The target is a SnoaL-like domain-containing protein from Hyphomicrobiales. Its binding site is largely helical, with an acidic stretch beside a hydrophobic patch.

Target sequence: MDLPDIVNMYFDADSCNDTDALSETFAPDAVVEDEGARHQGVVAILRWWVAAKKAASYVAEPLESTVDGDKALVRAKVSGRFPGSPVTLTYSFTIKDGRIARLEIQ

Starting design, a 69-residue minibinder: GKTTLERMGLTASERRQIRTILIDHNREMIREAERALARAGGADAERIRAYLRDLHRRLARNKRYLAAV

Here is the predicted structure of the unmutated complex.
Amino acid sequence: MDLPDIVNMYFDADSCNDTDALSETFAPDAVVEDEGARHQGVVAILRWWVAAKKAASYVAEPLESTVDGDKALVRAKVSGRFPGSPVTLTYSFTIKDGRIARLEIQ
Amino acid sequence: GKTTLERMGLTASERRQIRTILIDHNREMIREAERALARAGGADAERIRAYLRDLHRRLARNKRYLAAV
């Protein structure tokens, strides 16, 4: 699977629970949208990510991707401690200046 | 030199909050890994020990960065 470098860095950091590396993948004004909630800025995004890992102990495995310009869509199998696990979710990344400007998980 | 968070243009306040979040999370992960190590053997114990070494490196580095903000 051929992904933009920053998207590979995101999934690598996520899989290794590397919160330092994860914080560095986002633009300073990035937005994450997940489960109908919006998290703006690196501080809020880190709080969201830490909470999700603690609640679900999830593992996200990329299955396939589509890259078009500054956007990358990644379908990932997400398994963990939550009802309905495993589930396939779509991670929609918008990349700007080599960092994640927006991530939507649906 | 400047840290990555400084090069990103984050404010001192944002950098302090981020380092605090990272430190708190690292401490929790260390406690969790220590509990898992107490129950593990063989290859699992080796893997958990390597993970703990990495977590302690990250914790020490983040403490230094917080003190320097």
């Amino acid at each position: 699977m051929d992904l933009p470098d920053i998207v590979n860095m995101y999934f690598d950091a996520d899989s290794c629970n590397d919160t330092d590396a994860l914080s560095e993948t986002f633009a300073p004004d990035a937005v994450v949208e997940d489960e109908g909630a919006r998290h703006q800025g690196v501080v809020a995004i880190l709080r969201w990510w830490v909470a999700a890992k603690k609640a679900a102990s999830y593992v996200a495995e990329p299955l396939e991707s589509t890259v078009d310009g500054d956007k990358a869509l990644v379908r990932a199998k997400v398994s963990g401690r939550f009802p309905g696990s495993p589930v396939t979710l779509t991670y929609s990344f918008t990349i700007k200046d080599g960092r994640i400007a927006r991530l939507e998980i649906q | 030199g400047k840290t990555t968070l400084e090069r990103m243009g984050l404010t001192a306040s944002e950098r302090r909050q981020i380092r605090t979040i990272l430190i708190d999370h690292n401490r929790e992960m260390i406690r969790e890994a220590e509990r898992a190590l107490a129950r593990a053997g063989g290859a699992d114990a080796e893997r958990i020990r390597a993970y703990l070494r990495d977590l302690h490196r990250r914790l020490a580095r983040n403490k230094r960065y917080l003190a320097a903000v």

Binder helix 2 lies across the patch (target Val42, Val43, Leu46 and Val50), helix 3 meets target Asp18 and Asp20, and helix 1 and the loop after it reach target Glu24, Pro28 and Arg99. All structures and effects on binding here are a prediction model's presumably sensible guesses, not measurements. Each mutant carries one edit to the binder and is compared with the incumbent, the best design so far.

What does L10H do in the loop after binder helix 1?

Prediction: The mutant ranks about the same, and the starting design remains the incumbent. Histidine keeps the leucine's contact with target Pro28 and adds target Val42, while binder Met8 loses touch with target Arg99. Gain and loss may cancel.

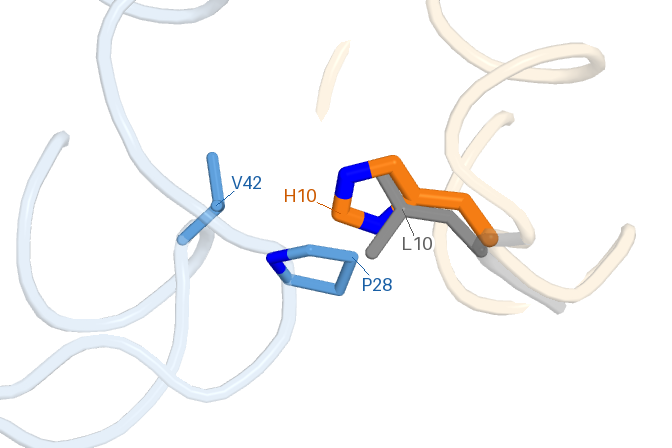
L10H near target Pro28 and Val42, with the old side chain in gray, the new one in orange and target residues in blue. These views use one predicted model apiece and draw its polar contacts as dashes; the discussion ignores those that don't recur across predictions.

How does R58E, in helix 3, affect binding?

Prediction: Predicted affinity falls sharply. Binder Arg58 rests against target Asp18, forms a salt bridge with it and hydrogen-bonds to the backbone of target Asn17. The mutant cannot be placed on the target with confidence. Glutamate cannot donate that hydrogen bond, and the acidic stretch probably repels it.

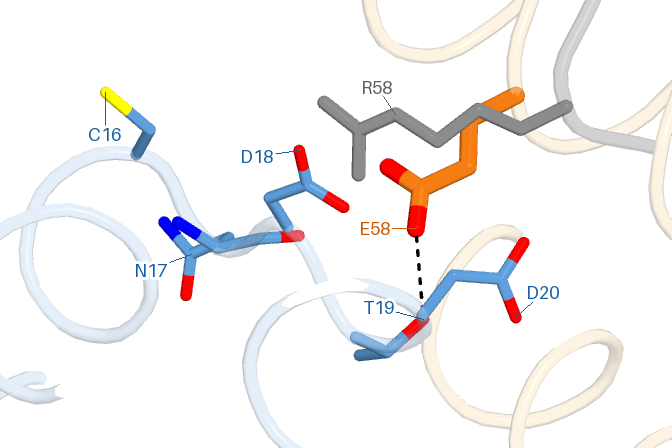
R58E with the target stretch from Cys16 to Asp20.

What if the loop takes a phenylalanine, L10F?

Prediction: This mutant ranks far worse. Binder Leu10 sits against target Pro28, but with phenylalanine no reliable binding arrangement emerges. Since histidine is tolerated, a ring as such is unlikely to be the problem; this larger one may not fit.

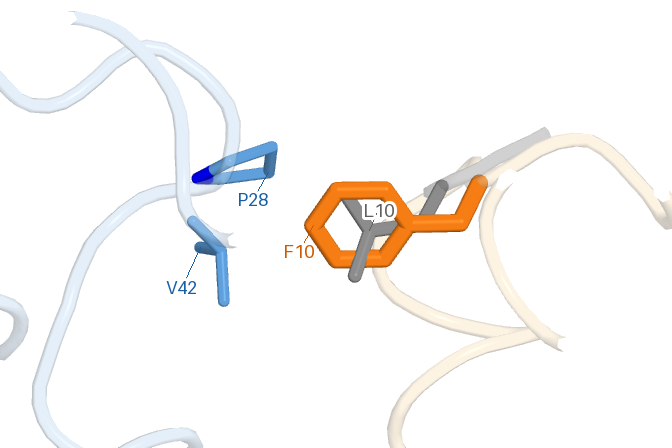
L10F beside target Pro28 and Val42.

What comes of T4E, in helix 1?

Prediction: Predicted affinity rises greatly, and the mutant becomes the incumbent. Glutamate leans on target Glu24 as the threonine does, and adds a salt bridge to target Arg99. Elsewhere, binder Arg19 pairs with target Asp20. The longer, negative side chain probably helps by reaching a positive partner, despite its acidic neighbour.

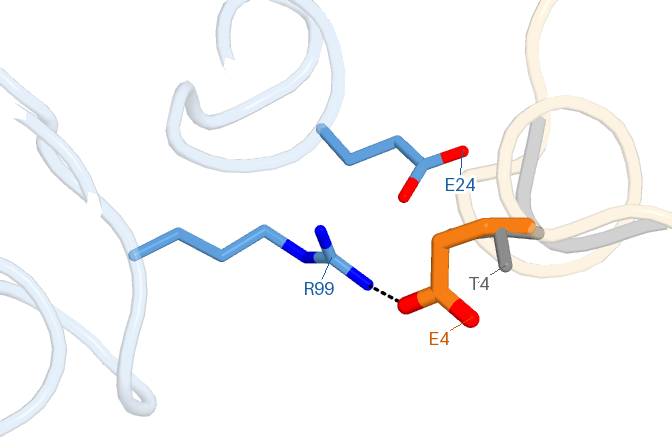
T4E with target Glu24 and Arg99.

How does R7Y fare, a turn further along helix 1?

Prediction: The edit is predicted to impair binding. Binder Arg7 lies close to the like charge of target Arg99, whereas tyrosine makes no lasting contact with the target. Removing a repulsion would ordinarily help, so the contacts do not explain this result.

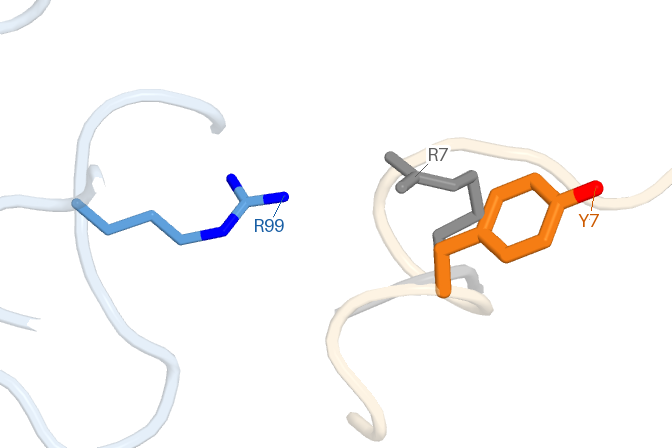
R7Y and target Arg99.

What is the effect of Q17L, in helix 2?

Prediction: Predicted affinity is lower, so the glutamine stays. Both side chains lie against target Val43, and the more hydrophobic leucine finds no new partner. The contacts leave the reason for the drop open.

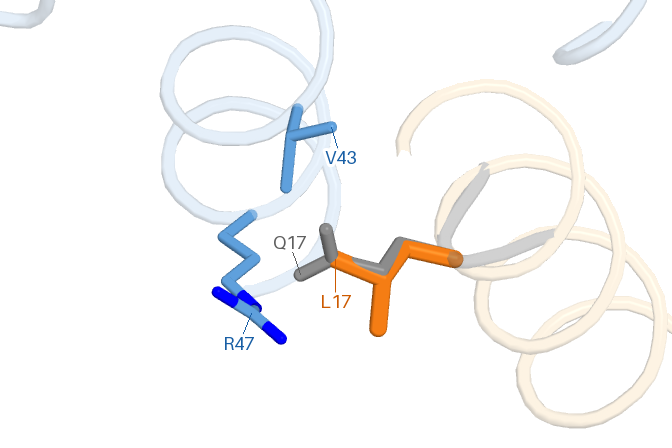
Q17L with target Val43 and Arg47.

Does Y51S, in helix 3, change the ranking?

Prediction: The ranking holds about level, and the edit is not kept. Binder Tyr51 only grazes target Cys16 and Asn17, and serine has no stable contact. Binder Arg58 gains a salt bridge to target Asp18 relative to the incumbent, with no evident net benefit. The aromatic ring seems to contribute little.

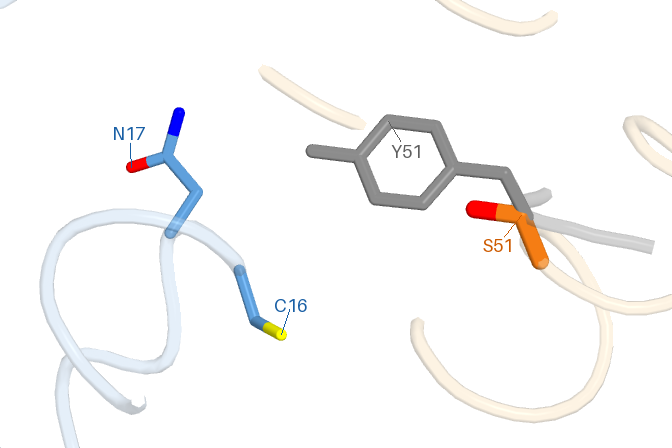
Y51S near target Cys16 and Asn17.

What happens with E14L, early in helix 2?

Prediction: The mutant ranks worse. Binder Glu14 nestles against target Val43, which leucine merely brushes. The salt bridge from binder Arg19 to target Asp20 also goes, as does a contact between binder His25 and target Trp49. These distant losses suggest that the helix sits a little differently.

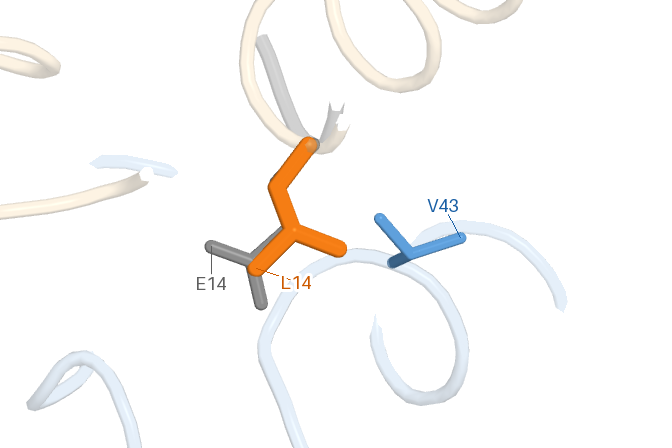
E14L beside target Val43.

How does the middle of helix 2 respond to I21N?

Prediction: Predicted affinity is far lower. Binder Ile21 presses against target Leu46 and Arg47, while the mutant yields no trustworthy model of the complex. A polar amide is probably a poor cover for this surface, since it would give up water without finding good hydrogen-bond partners.

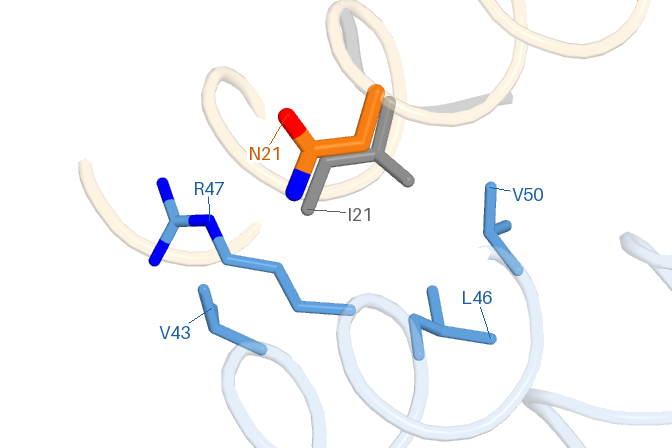
I21N, overlaid on the incumbent's pose, with target Val43, Leu46, Arg47 and Val50.

What does L22R do at the next position?

Prediction: It is predicted to improve binding, and it joins T4E in the new incumbent. Arginine keeps the leucine's contacts with target Thr19 and Asp20. It adds salt bridges to target Asp20 and Glu24, and hydrogen bonds to target Ser23 and the Asp20 backbone. Its long stem apparently stands in for leucine while its positive tip complements the acidic stretch.

The surroundings adjust too. Binder Leu10 reaches target Val42, and binder Arg58 pairs with target Asp18 and touches target Asp20. Meanwhile, binder Ile18 leaves target Leu46, and binder Arg19 gives up its bridge to target Asp20.

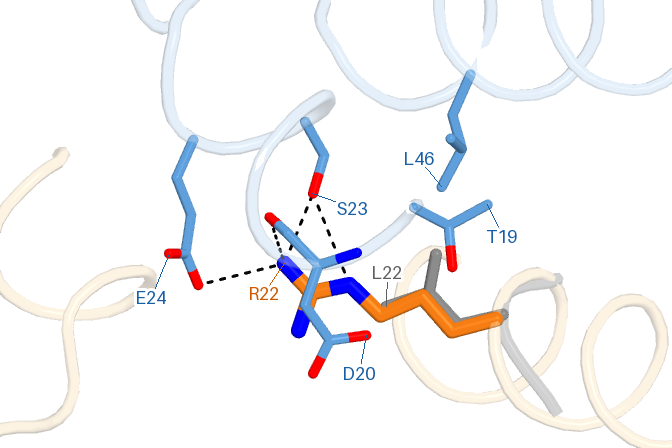
L22R with target Thr19, Asp20, Ser23, Glu24 and Leu46.

How does Y51Q compare with this incumbent?

Prediction: Predicted affinity is essentially unchanged, and the tyrosine stays. Glutamine drops the faint contact with target Cys16 and Asn17 and makes no steady one in its place. As with serine, that loss seems to cost little.

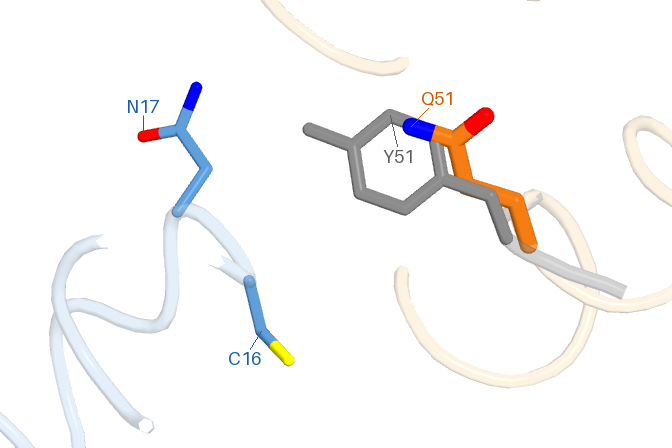
Y51Q near target Cys16 and Asn17.

What follows from I21V, in helix 2?

Prediction: The mutant ranks on a par with the incumbent and is not carried forward. Valine, a carbon smaller than isoleucine, keeps target Leu46 but no longer reaches target Arg47. Set beside I21N, this suggests that hydrophobic cover of Leu46 is what matters here.

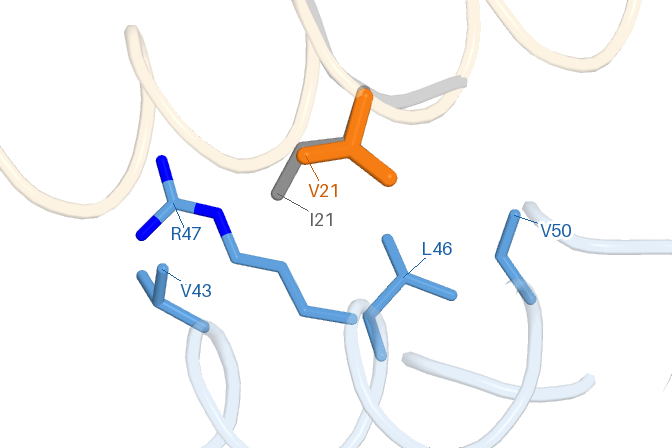
I21V with target Val43, Leu46, Arg47 and Val50.

Where does N62H, in helix 3, rank?

Prediction: It ranks much worse. Histidine hydrogen-bonds to target Asp20, as asparagine does. However, binder Arg58 loses its bridge to target Asp18 and its contact with Asp20, and a salt bridge from binder Glu28 to target Lys54 disappears. Binder Ile18 regains target Leu46. The bulkier ring may keep its own bond at the price of shifting the binder.

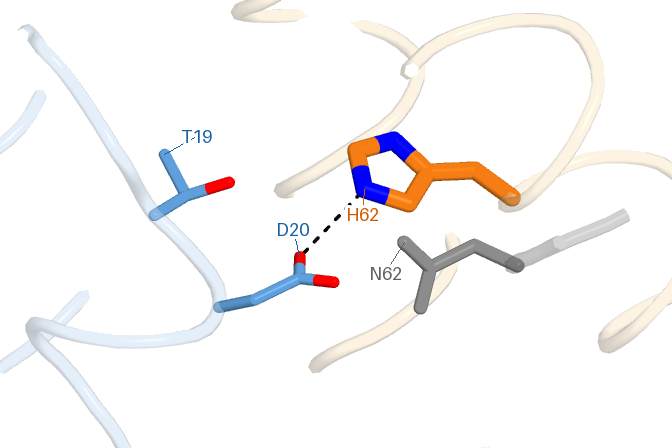
N62H beside target Thr19 and Asp20.

What does a negative charge in the loop, L10E, do?

Prediction: Predicted affinity falls steeply. Leucine lies against target Pro28 and Val42, and glutamate holds on to neither. Binder Met8 also parts from target Glu24 and Arg99, though binder Ile18 recovers target Leu46. A carboxylate probably prefers water to this nonpolar spot, loosening the neighbouring part of helix 1.

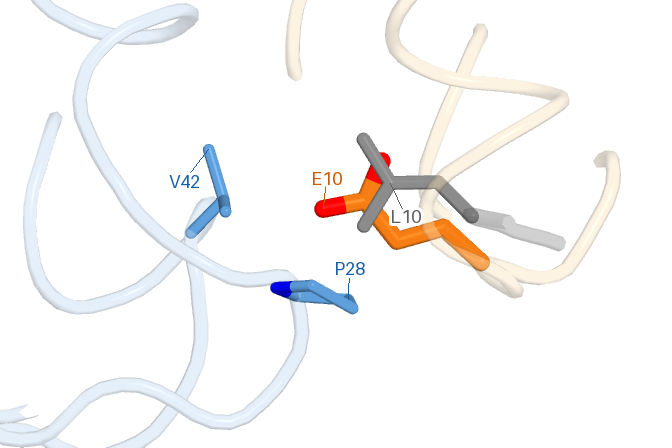
L10E with target Pro28 and Val42.

How does Q17L fare now that L22R is present?

Prediction: This time it ranks about the same, and the incumbent stands. Binder Gln17 now hydrogen-bonds to target Arg47 as well as touching target Val43; leucine keeps only the Val43 contact. That does not explain why the earlier penalty is gone, but an edit's outcome can evidently vary with its background.

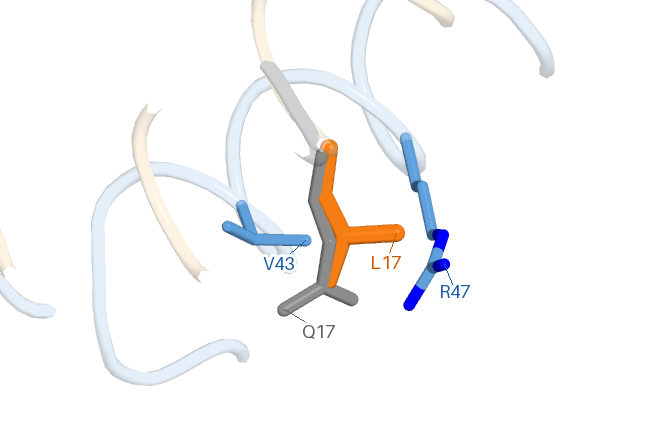
Q17L near target Val43 and Arg47.

What is the result of L5K, in helix 1?

Prediction: The edit is predicted to impair binding severely. Binder Leu5 only skims target Glu24, and lysine forms no persistent contact despite its opposite charge. Binder Met8 loses target Arg99. These changes seem small for such a drop; leucine may help hold helix 1 in place within the binder.

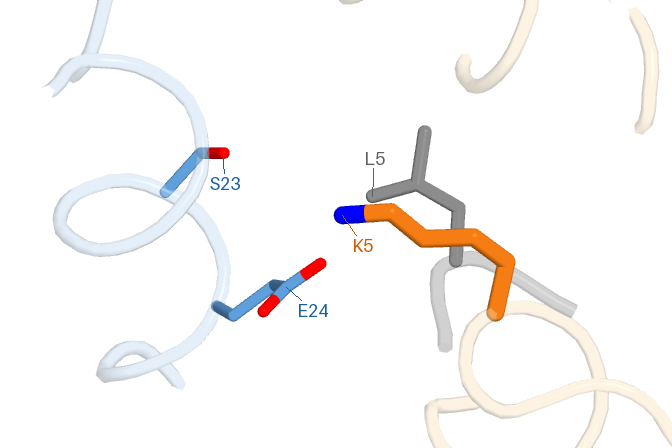
L5K with target Ser23 and Glu24.

What happens when helix 3 carries N62R?

Prediction: Predicted affinity is much lower. Arginine replaces the hydrogen bond to target Asp20 with a salt bridge, and binder Ile18 and Ile21 gain target Leu46 and Val50, respectively. But binder Met8 loses target Arg99, binder Arg22 loses target Thr19, and binder Glu28 loses its bridge to target Lys54. As with histidine, a larger side chain seems to satisfy its own partner while unsettling the wider interface.

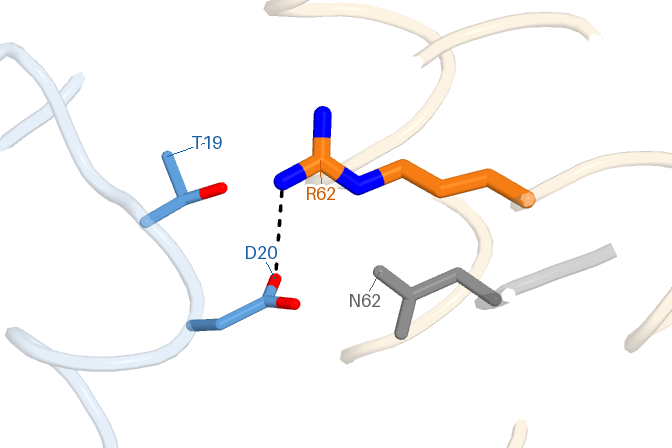
N62R beside target Thr19 and Asp20.

How does Y51R affect binding?

Prediction: Predicted affinity hardly moves, and the edit is not kept. Where tyrosine only brushes target Cys16 and Asn17, arginine hydrogen-bonds to the Cys16 backbone, while binder Arg58 loses contact with target Asp20. With serine and glutamine also neutral, this position appears to lie at a tolerant edge of the interface.

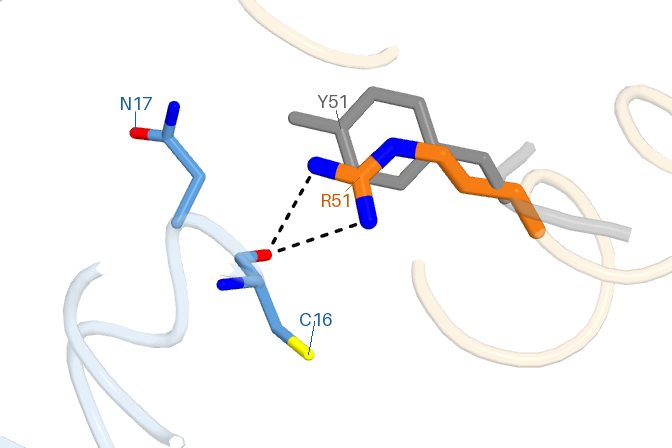
Y51R near target Cys16 and Asn17.

The best design overall carries T4E and L22R. It ranks far better than the starting design, and its interface is predicted with confidence.

Final sequence: GKTELERMGLTASERRQIRTIRIDHNREMIREAERALARAGGADAERIRAYLRDLHRRLARNKRYLAAV

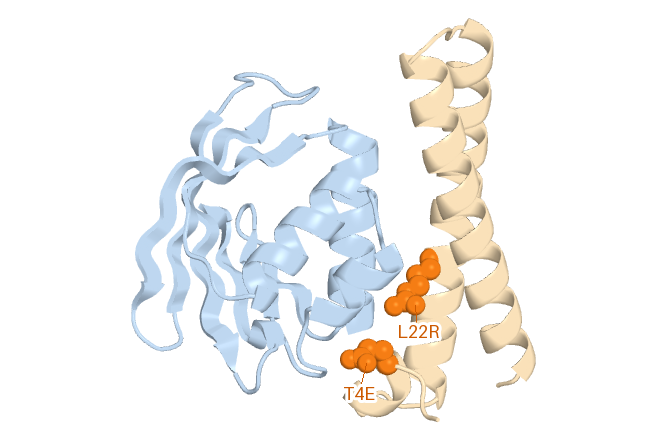
The whole final complex, with the target in pale blue, the binder in pale orange and the side chains from T4E and L22R as orange spheres.

The predictions favor a binder that meets this target's charges with well-placed opposite ones: binder Glu4 for target Arg99, binder Arg22 for target Asp20 and Glu24, and binder Arg58 for target Asp18. At binder position 62 they favor a compact hydrogen-bond donor, asparagine, facing target Asp20.

Over the nonpolar surface, they favor medium-sized hydrophobic side chains: isoleucine or valine at binder position 21 against target Leu46, and leucine at position 10 against target Pro28 and Val42, where histidine also passes in the starting design. Binder Met8, Ile18, His25 and Glu28 contribute contacts but are untested. Binder Leu5, Arg7 and Glu14 are worth keeping, leucine brings no gain over Gln17, and position 51 accepts varied side chains.

The binder changes to avoid most are an acid at position 58 or 10, phenylalanine at 10, a polar amide at 21, lysine at 5, and histidine or arginine at 62, where even a new salt bridge comes with much lower predicted affinity.